Q: What is the target, and where does the binder sit?

A: It is an aspartyl protease from unclassified Euryarchaeota, possibly just one domain of it. The binder, a nanobody, sits against an acidic helix and the neighbouring strands and loop. All structures and binding outcomes here come from computation, not measurement.

Q: The target sequence is: MGIVHCNATLFSPDRSRSAAIELLVDTGSTLTWVPEEIATELGVRPSGIGEFQTGDGKTIHRPIGEAPLEVAGRRLTVPIAFARPEDARVLGVTAMEILTLVVDPVTRSLSATGRYLFLRLAA

The starting nanobody, numbered sequentially along its chain, is: EVQLQASGGGLVQAGGSLRLSCAASRSPLSRFISGWYRQAPGKQRELVASILSGGYTIYPDSVKGRFAISRDNAENTVYLQMNSLKPEDTAVYYCNTKRFLGRPFWGQGTQVTVSS

Predicted starting complex, target first:
């Protein structure tokens, strides 16, 4: 166990501007939660509203969208939620899979494998 | 209502450094988003650096690693440290400040000229 943080870079949609952010690695979160002020000032626009259940069982609604994110030298567009100041800032499972990220249990840091699963259907 | 005064521009050789200052009055900058923009002749004004209310910073690729924005709340001043200056950095530099989702207040520009 142990808390794992990562340094990430969030980009504008055209990738011409960026901001460094620190995110808590949270495999219990589907989406990556980035500060709304950062995403908004980079020009990332919400594409919808997401419904989320918090750890204490409450339901909340937040804007969701997508933005390029770089972690461990890999950069691809990932789905995000726009975190309010009271929300946790987390790297979620979809971003980890899209960026091929794994946690090294010895160093407790992230690295990218560069491999994706391709599951072949049995004929 | 916020009044901004930009200063620190000048002439410098390529590879040199300058520090711009944007002093604010009538409101503290600590809860504002502040930014530096530049406009070269014949070009549109573009973002150079932004510092958010929480202290996060935003940079375009063209200046990342060379320019650094900072805020000194005690001095109520936002700074732009410009290193490794290039002739293409020549422009009038402007500072602004705004609340999140608010209208920006602009300062007057300061000229930066980088000679080869």
């Amino acid at each position: 166990m142990g808390i794992v943080h990562c340094n990430a870079t969030l980009f504008s949609p055209d990738r011409s501007r960026s901001a460094a952010i620190e995110l808590l690695v949270d495999t219990g979160s589907t989406l990556t939660w980035v500060p709304e002020e950062i995403a908004t000032e980079l020009g990332v626009r919400p594409s919808g509203i997401g419904e989320f259940q918090t750890g204490d069982g409450k339901t909340i609604h937040r804007p969701i969208g997508e933005a390029p994110l770089e972690v461990a030298g890999r950069r691809l567009t990932v789905p995000i939620a726009f975190a309010r100041p009271e929300d946790a800032r987390v790297l979620g499972v979809t971003a980890m899979e899209i960026l091929t990220l794994v946690v090294d249990p010895v160093t407790r840091s992230l690295s990218a494998t560069g491999r994706y699963l391709f599951l072949r259907l049995a004929a | 209502e916020v009044q901004l005064q930009a200063s620190g521009g000048g002439l410098v050789q390529a590879g040199g450094s300058l520090r711009l200052s944007c002093a604010a009055s009538r409101s503290p900058l600590s809860r504002f988003i502040s930014g530096w923009y530049r406009q070269a002749p014949g070009k549109q004004r573009e973002l150079v650096a932004s510092i958010l209310s929480g202290g996060y910073t935003i940079y375009p690729d063209s200046v990342k690693g060379r320019f650094a924005i900072s805020r000194d709340n005690a001095e109520n001043t936002v700074y732009l440290q410009m290193n490794s200056l290039k002739p293409e950095d020549t422009a009038v530099y402007y500072c602004n400040t705004k609340r999140f989702l608010g209208r920006p207040f602009w300062g007057q520009g300061t000229q930066v000229t980088v000679s080869s």

How do they meet?

A: The nanobody's CDR loops cover the target's helix from E36 to L42, with CDR2 also reaching strand residues S18, I21 and R89. Its framework touches the target's S16, R17 and S18.

Q: What does the binder mutation K98V do?

A: It brings a large predicted loss. K98, in CDR3, forms a salt bridge with the target's E41. Valine is short and uncharged, and the variant has no reliable docked position, which suggests that this charge pairing matters.

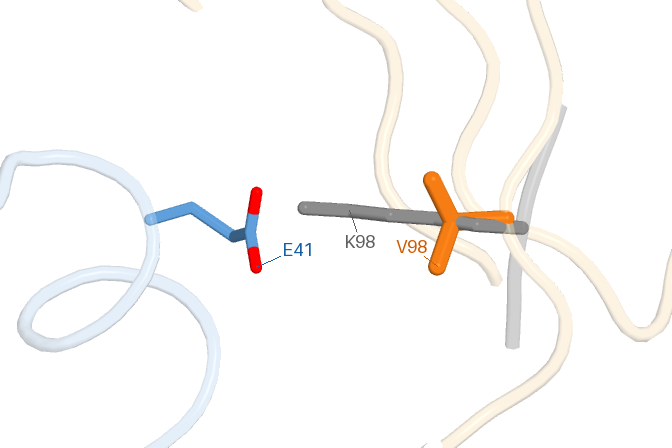
K98V near E41, overlaid on the parent's pose, with the old side chain gray, the new one orange and target residues blue. Only one of the repeated predictions is pictured each time, with dashes for its possible hydrogen bonds; the text follows the consensus of the predictions, so the two can differ.

Q: What about S53E, in CDR2?

A: The predicted loss is large. S53 hydrogen-bonds to the target's E37 through both backbone and side chain. Glutamate would put a negative charge beside another, a plausible reason why no convincing complex emerges.

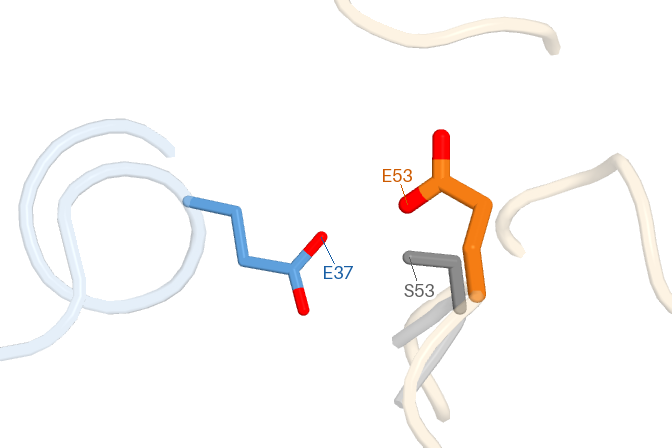
S53E beside the target's E37.

Q: And S53H?

A: This is a predicted loss. Histidine keeps the backbone hydrogen bond to the target's E37 but drops the side-chain one, and its ring may be too bulky here.

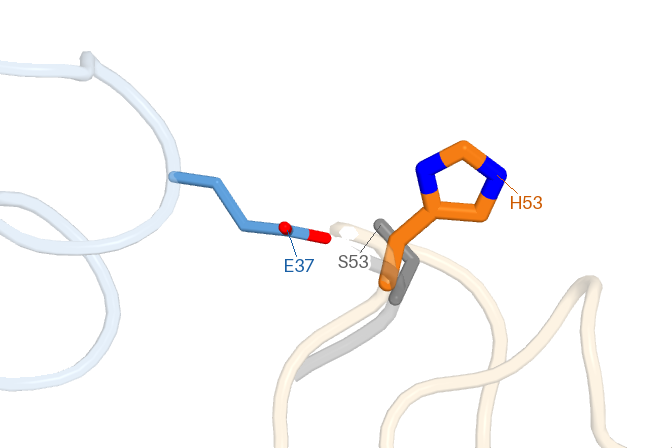
S53H with the target's E37.

Q: How does F100I fare?

A: It gives a large predicted loss. F100, in CDR3, rests against the target's E36, E37 and T40. With isoleucine the binding mode becomes uncertain, perhaps because a branched side chain cannot cover the helix as a flat ring does.

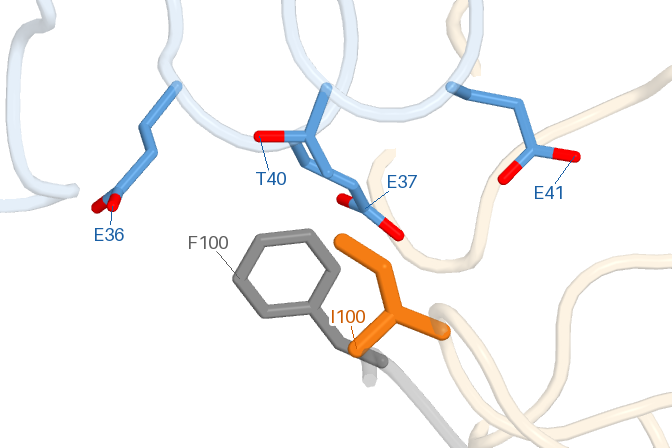
F100I with the target's E36, E37, T40 and E41.

Q: What happens with S53A?

A: A large loss is predicted. Alanine lacks the hydroxyl that bonds to the target's E37, and the nanobody has no dependable placement. This parent sequence seems to rely on that bond.

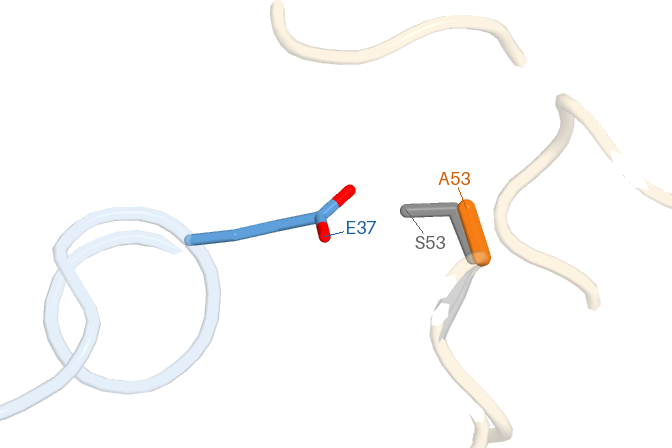
S53A next to the target's E37.

Q: What does F32R do in CDR1?

A: It yields a predicted gain and joins the parent sequence. Neither residue touches the target consistently, so contacts do not explain the result. Added positive charge near an acidic site might help, but that is conjecture.

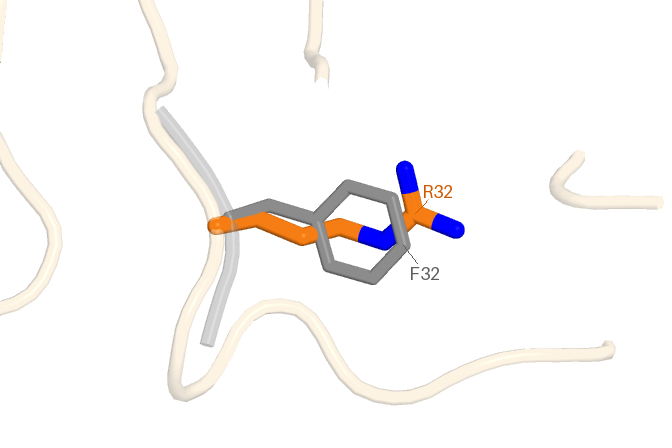
F32R, with no target residue close enough to show.

Q: And its neighbour, I33T?

A: The outcome is a large predicted loss. I33 lies against the target's E37 and E41, whose side chains offer nonpolar carbon as well as charge. Smaller, polar threonine probably covers them less well, and no trustworthy pose results.

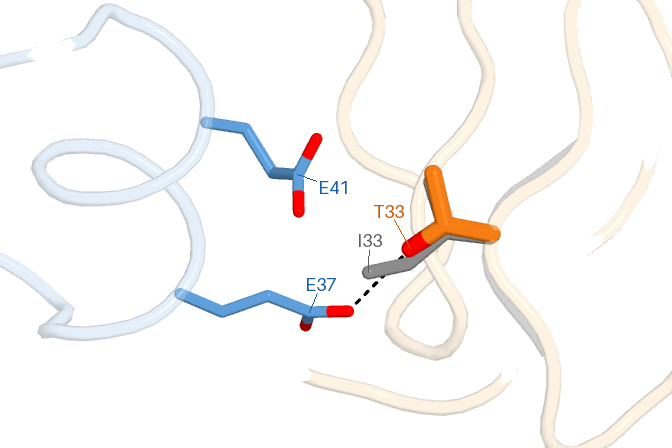
I33T with the target's E37 and E41.

Q: What about T57N, in CDR2?

A: A gain is predicted, and N57 is carried forward alongside R32. Both threonine and asparagine only graze the target's S18, A19 and A20, so the contacts leave the gain unexplained.

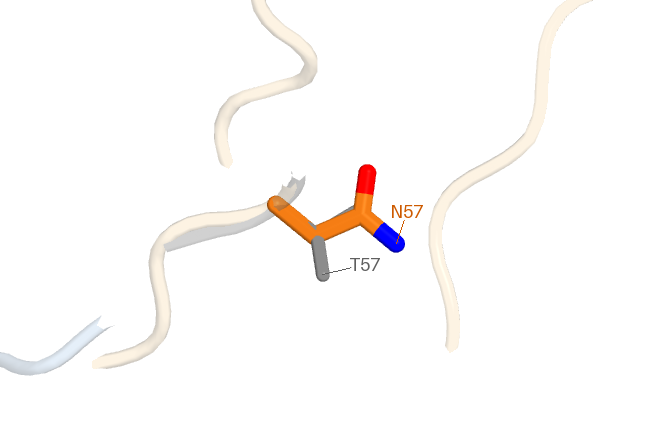
T57N, with no target residue near enough to be drawn.

Q: How does I58S turn out?

A: It produces a large predicted loss. I58, in CDR2, packs against the target's E41 and L42. Serine removes most of that hydrophobic bulk, which may be why the variant cannot be placed with confidence.

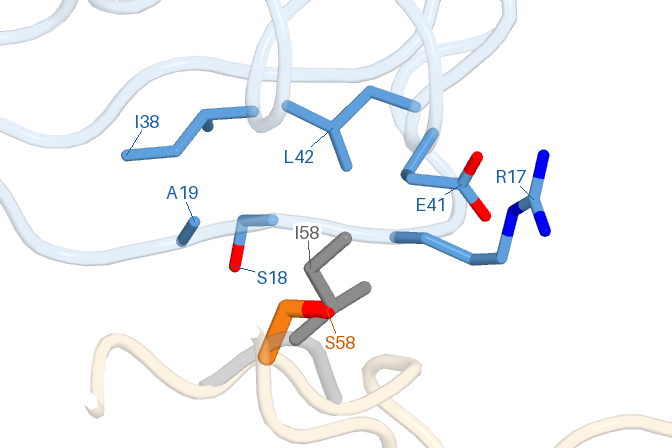
I58S near the target's A19, E41 and L42, overlaid on the parent's pose.

Q: And I58L?

A: Here too the predicted loss is large. Leucine still meets the target's E41 and L42 and also reaches A19. Hydrophobicity alone therefore seems insufficient, and isoleucine's branching close to the backbone may matter.

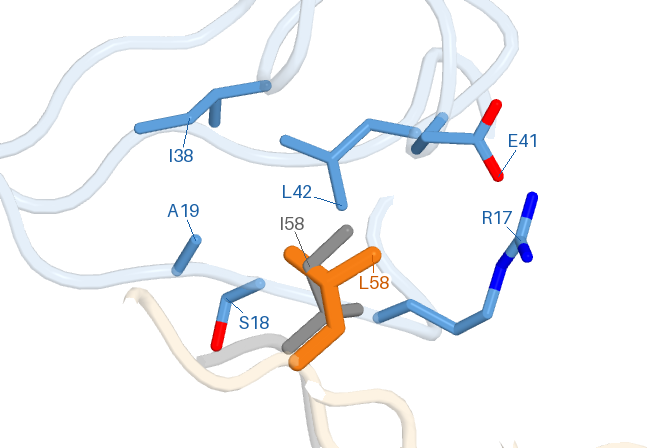
I58L with the target's A19, E41 and L42.

Q: What does L52Y do?

A: It causes a large predicted loss. L52, in CDR2, nestles among the target's E37, I38 and E41. A tyrosine ring is probably too big for that space, and the docking becomes unreliable.

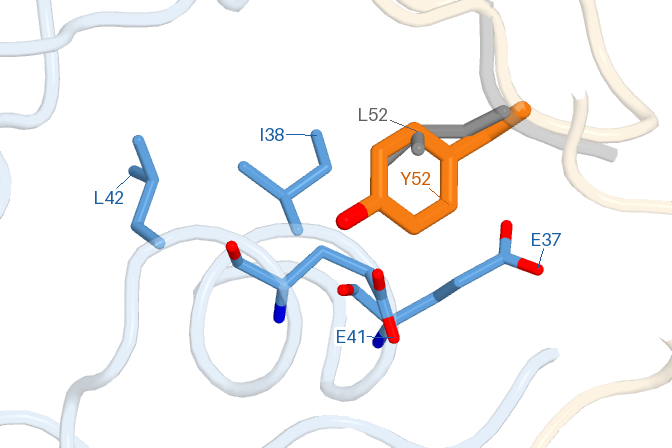
L52Y near the target's E37, I38, E41 and L42, overlaid on the parent's pose.

Q: What about Y59W?

A: Predicted binding is essentially unchanged, so Y59 stays. This CDR2 position bonds backbone to backbone with the target's S18, and tryptophan preserves that. Elsewhere, the binder's L47 gains packing on R17 and Y56 a hydrogen bond to R89, while K64 loses its hydrogen bond to S18.

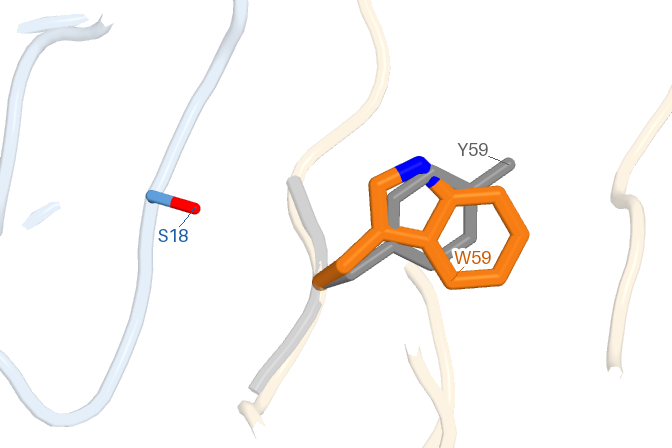
Y59W beside the target's S18.

Q: And Y56W, also in CDR2?

A: This is a predicted gain, and W56 enters the parent sequence. In the preceding parent, tyrosine packs against the target's I21, P35 and I38. Tryptophan keeps P35 and I38 and trades I21 for R89, while the binder's G54 gains a backbone hydrogen bond to E37. The broader ring may suit this hydrophobic patch and its bordering arginine, seating the loop better.

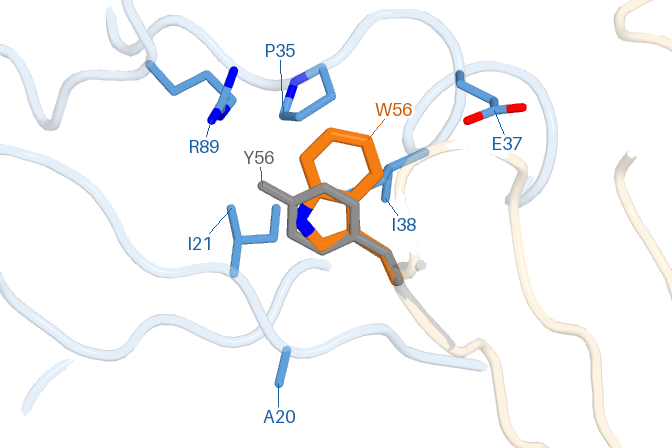
Y56W with the target's I21, P35, E37, I38 and R89.

Q: How does F100V fare?

A: The prediction is a large loss. Where phenylalanine covers the target's E36, E37 and T40, valine merely brushes E37. It appears too short to span this face of the helix.

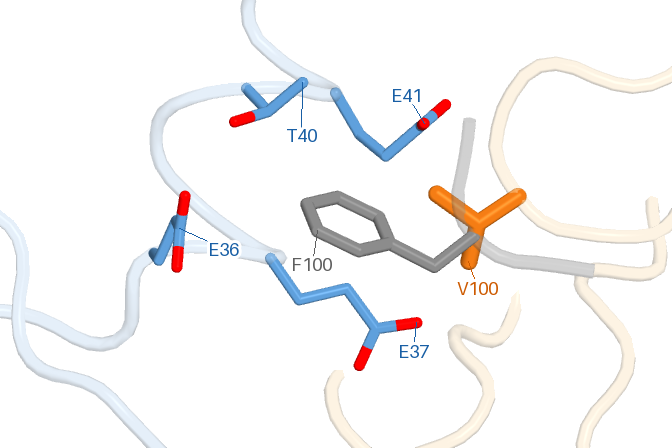
F100V with the target's E36, E37, T40 and E41.

Q: What does S53A do in the current parent sequence?

A: This time no appreciable change is predicted, and S53 stays. Alanine loses the side-chain hydrogen bond to the target's E37 but keeps the backbone one. The parent now carries R32, N57 and W56, and its added bond from G54 to E37 may make the hydroxyl dispensable, though no variant isolates that explanation.

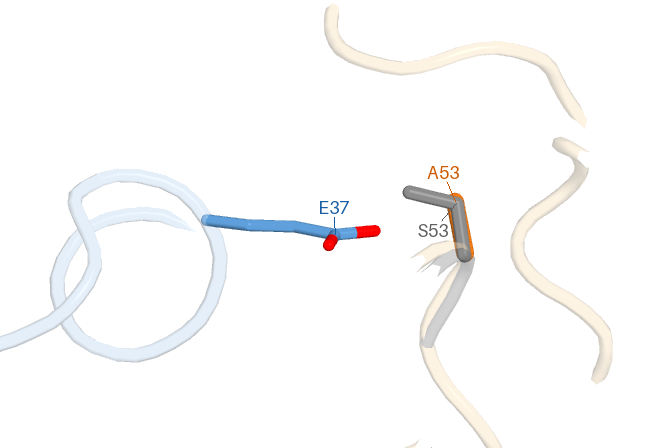
S53A in the updated parent, beside the target's E37.

Q: What about I58M?

A: A large predicted loss follows. Methionine retains the packing on the target's E41 and L42, and the binder's W56 picks up I21, so the contacts do not account for it. As with leucine, side-chain shape may be the issue.

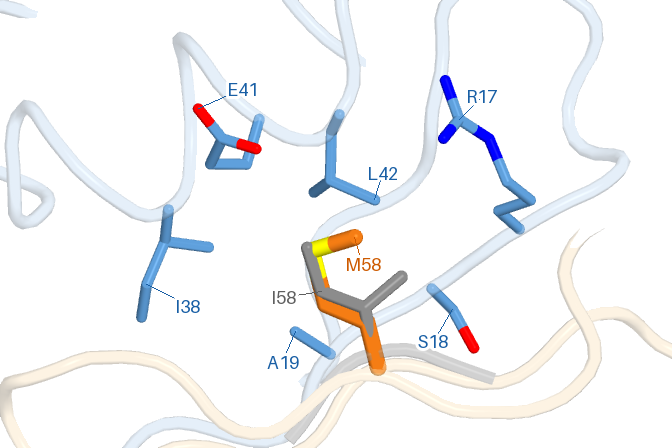
I58M with the target's A19, E41 and L42.

Q: And F100L?

A: It gives a predicted loss, milder than those of valine or isoleucine. Leucine holds on to the target's E37 and T40 but gives up E36, while the binder's L101 comes to rest on T40. Its reach apparently replaces part of the ring's coverage.

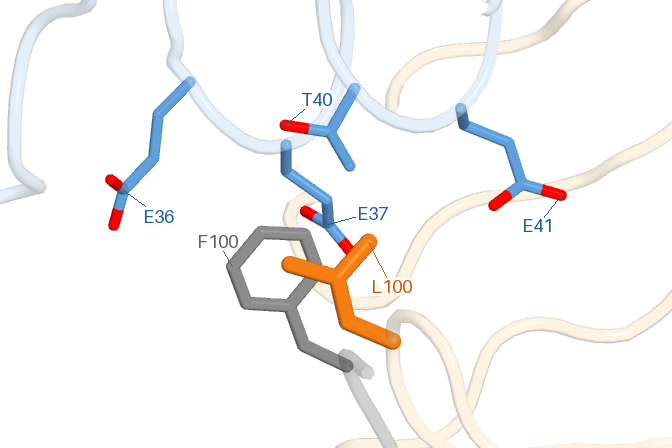
F100L with the target's E36, E37, T40 and E41.

Q: What happens with L52F?

A: The result is a large predicted loss. Phenylalanine touches the same target residues as leucine, E37, I38 and E41, and the binder's W56 gains I21. However, S53 loses its hydrogen bonds to E37, and I33 no longer packs against it. The ring seems to push its neighbours off the helix.

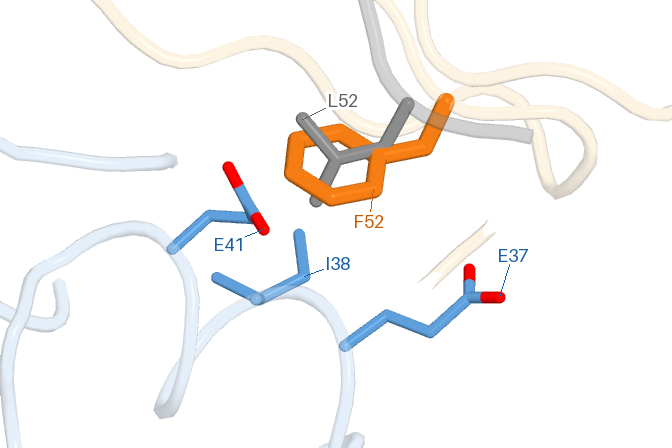
L52F with the target's E37, I38 and E41.

Q: And Y59D?

A: It leads to a large predicted loss. Tyrosine's backbone pairs with the target's S18, but with aspartate no credible complex is found. Since tryptophan is tolerated, a large aromatic side chain may support this stretch of the nanobody in a way that a small, charged one cannot.

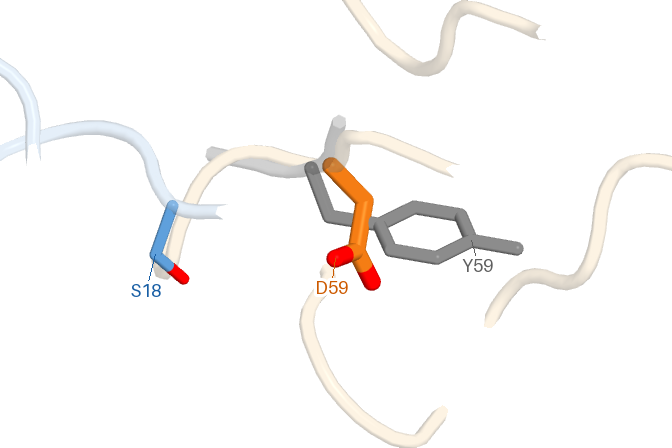
Y59D near the target's S18, overlaid on the parent's pose.

Q: Which design comes out best overall?

A: The one carrying F32R, T57N and Y56W. It shows a large predicted gain over the start, and its modelled interface is confident.

Its sequence is: EVQLQASGGGLVQAGGSLRLSCAASRSPLSRRISGWYRQAPGKQRELVASILSGGWNIYPDSVKGRFAISRDNAENTVYLQMNSLKPEDTAVYYCNTKRFLGRPFWGQGTQVTVSS

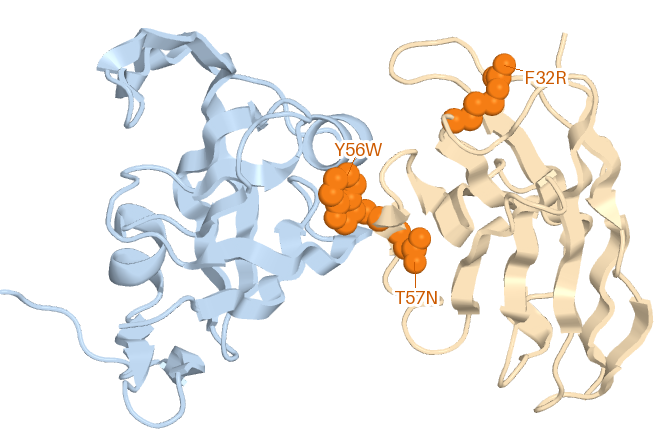
The final complex, with the target pale blue, the binder pale orange and side chains that differ from the start as orange spheres.

Q: What does this target want from a binder?

A: The predictions favor close-fitting nonpolar side chains around the target's helix, backed by polar bonds to its glutamates. That means isoleucine at binder positions 33 and 58, leucine at 52, and phenylalanine at 100 across E36, E37 and T40. Lysine at 98 pairs with E41, and tryptophan at 56 covers P35, I38 and R89.

Position 53 favors serine, bonding to E37 alongside the G54 backbone, although alanine is tolerated in the improved parent. Position 59 accepts tyrosine or tryptophan while its backbone pairs with S18, and the framework's D61 and K64 bond to S16 and S18. R32 and N57 are favored for reasons the contacts do not reveal.

The predictions argue against rings at 52, glutamate or histidine at 53, aspartate at 59, small polar residues at 33 or 58, and removing the lysine at 98. They also disfavor aliphatic replacements at 100 and even leucine or methionine at 58, so shape appears to matter here as much as hydrophobicity.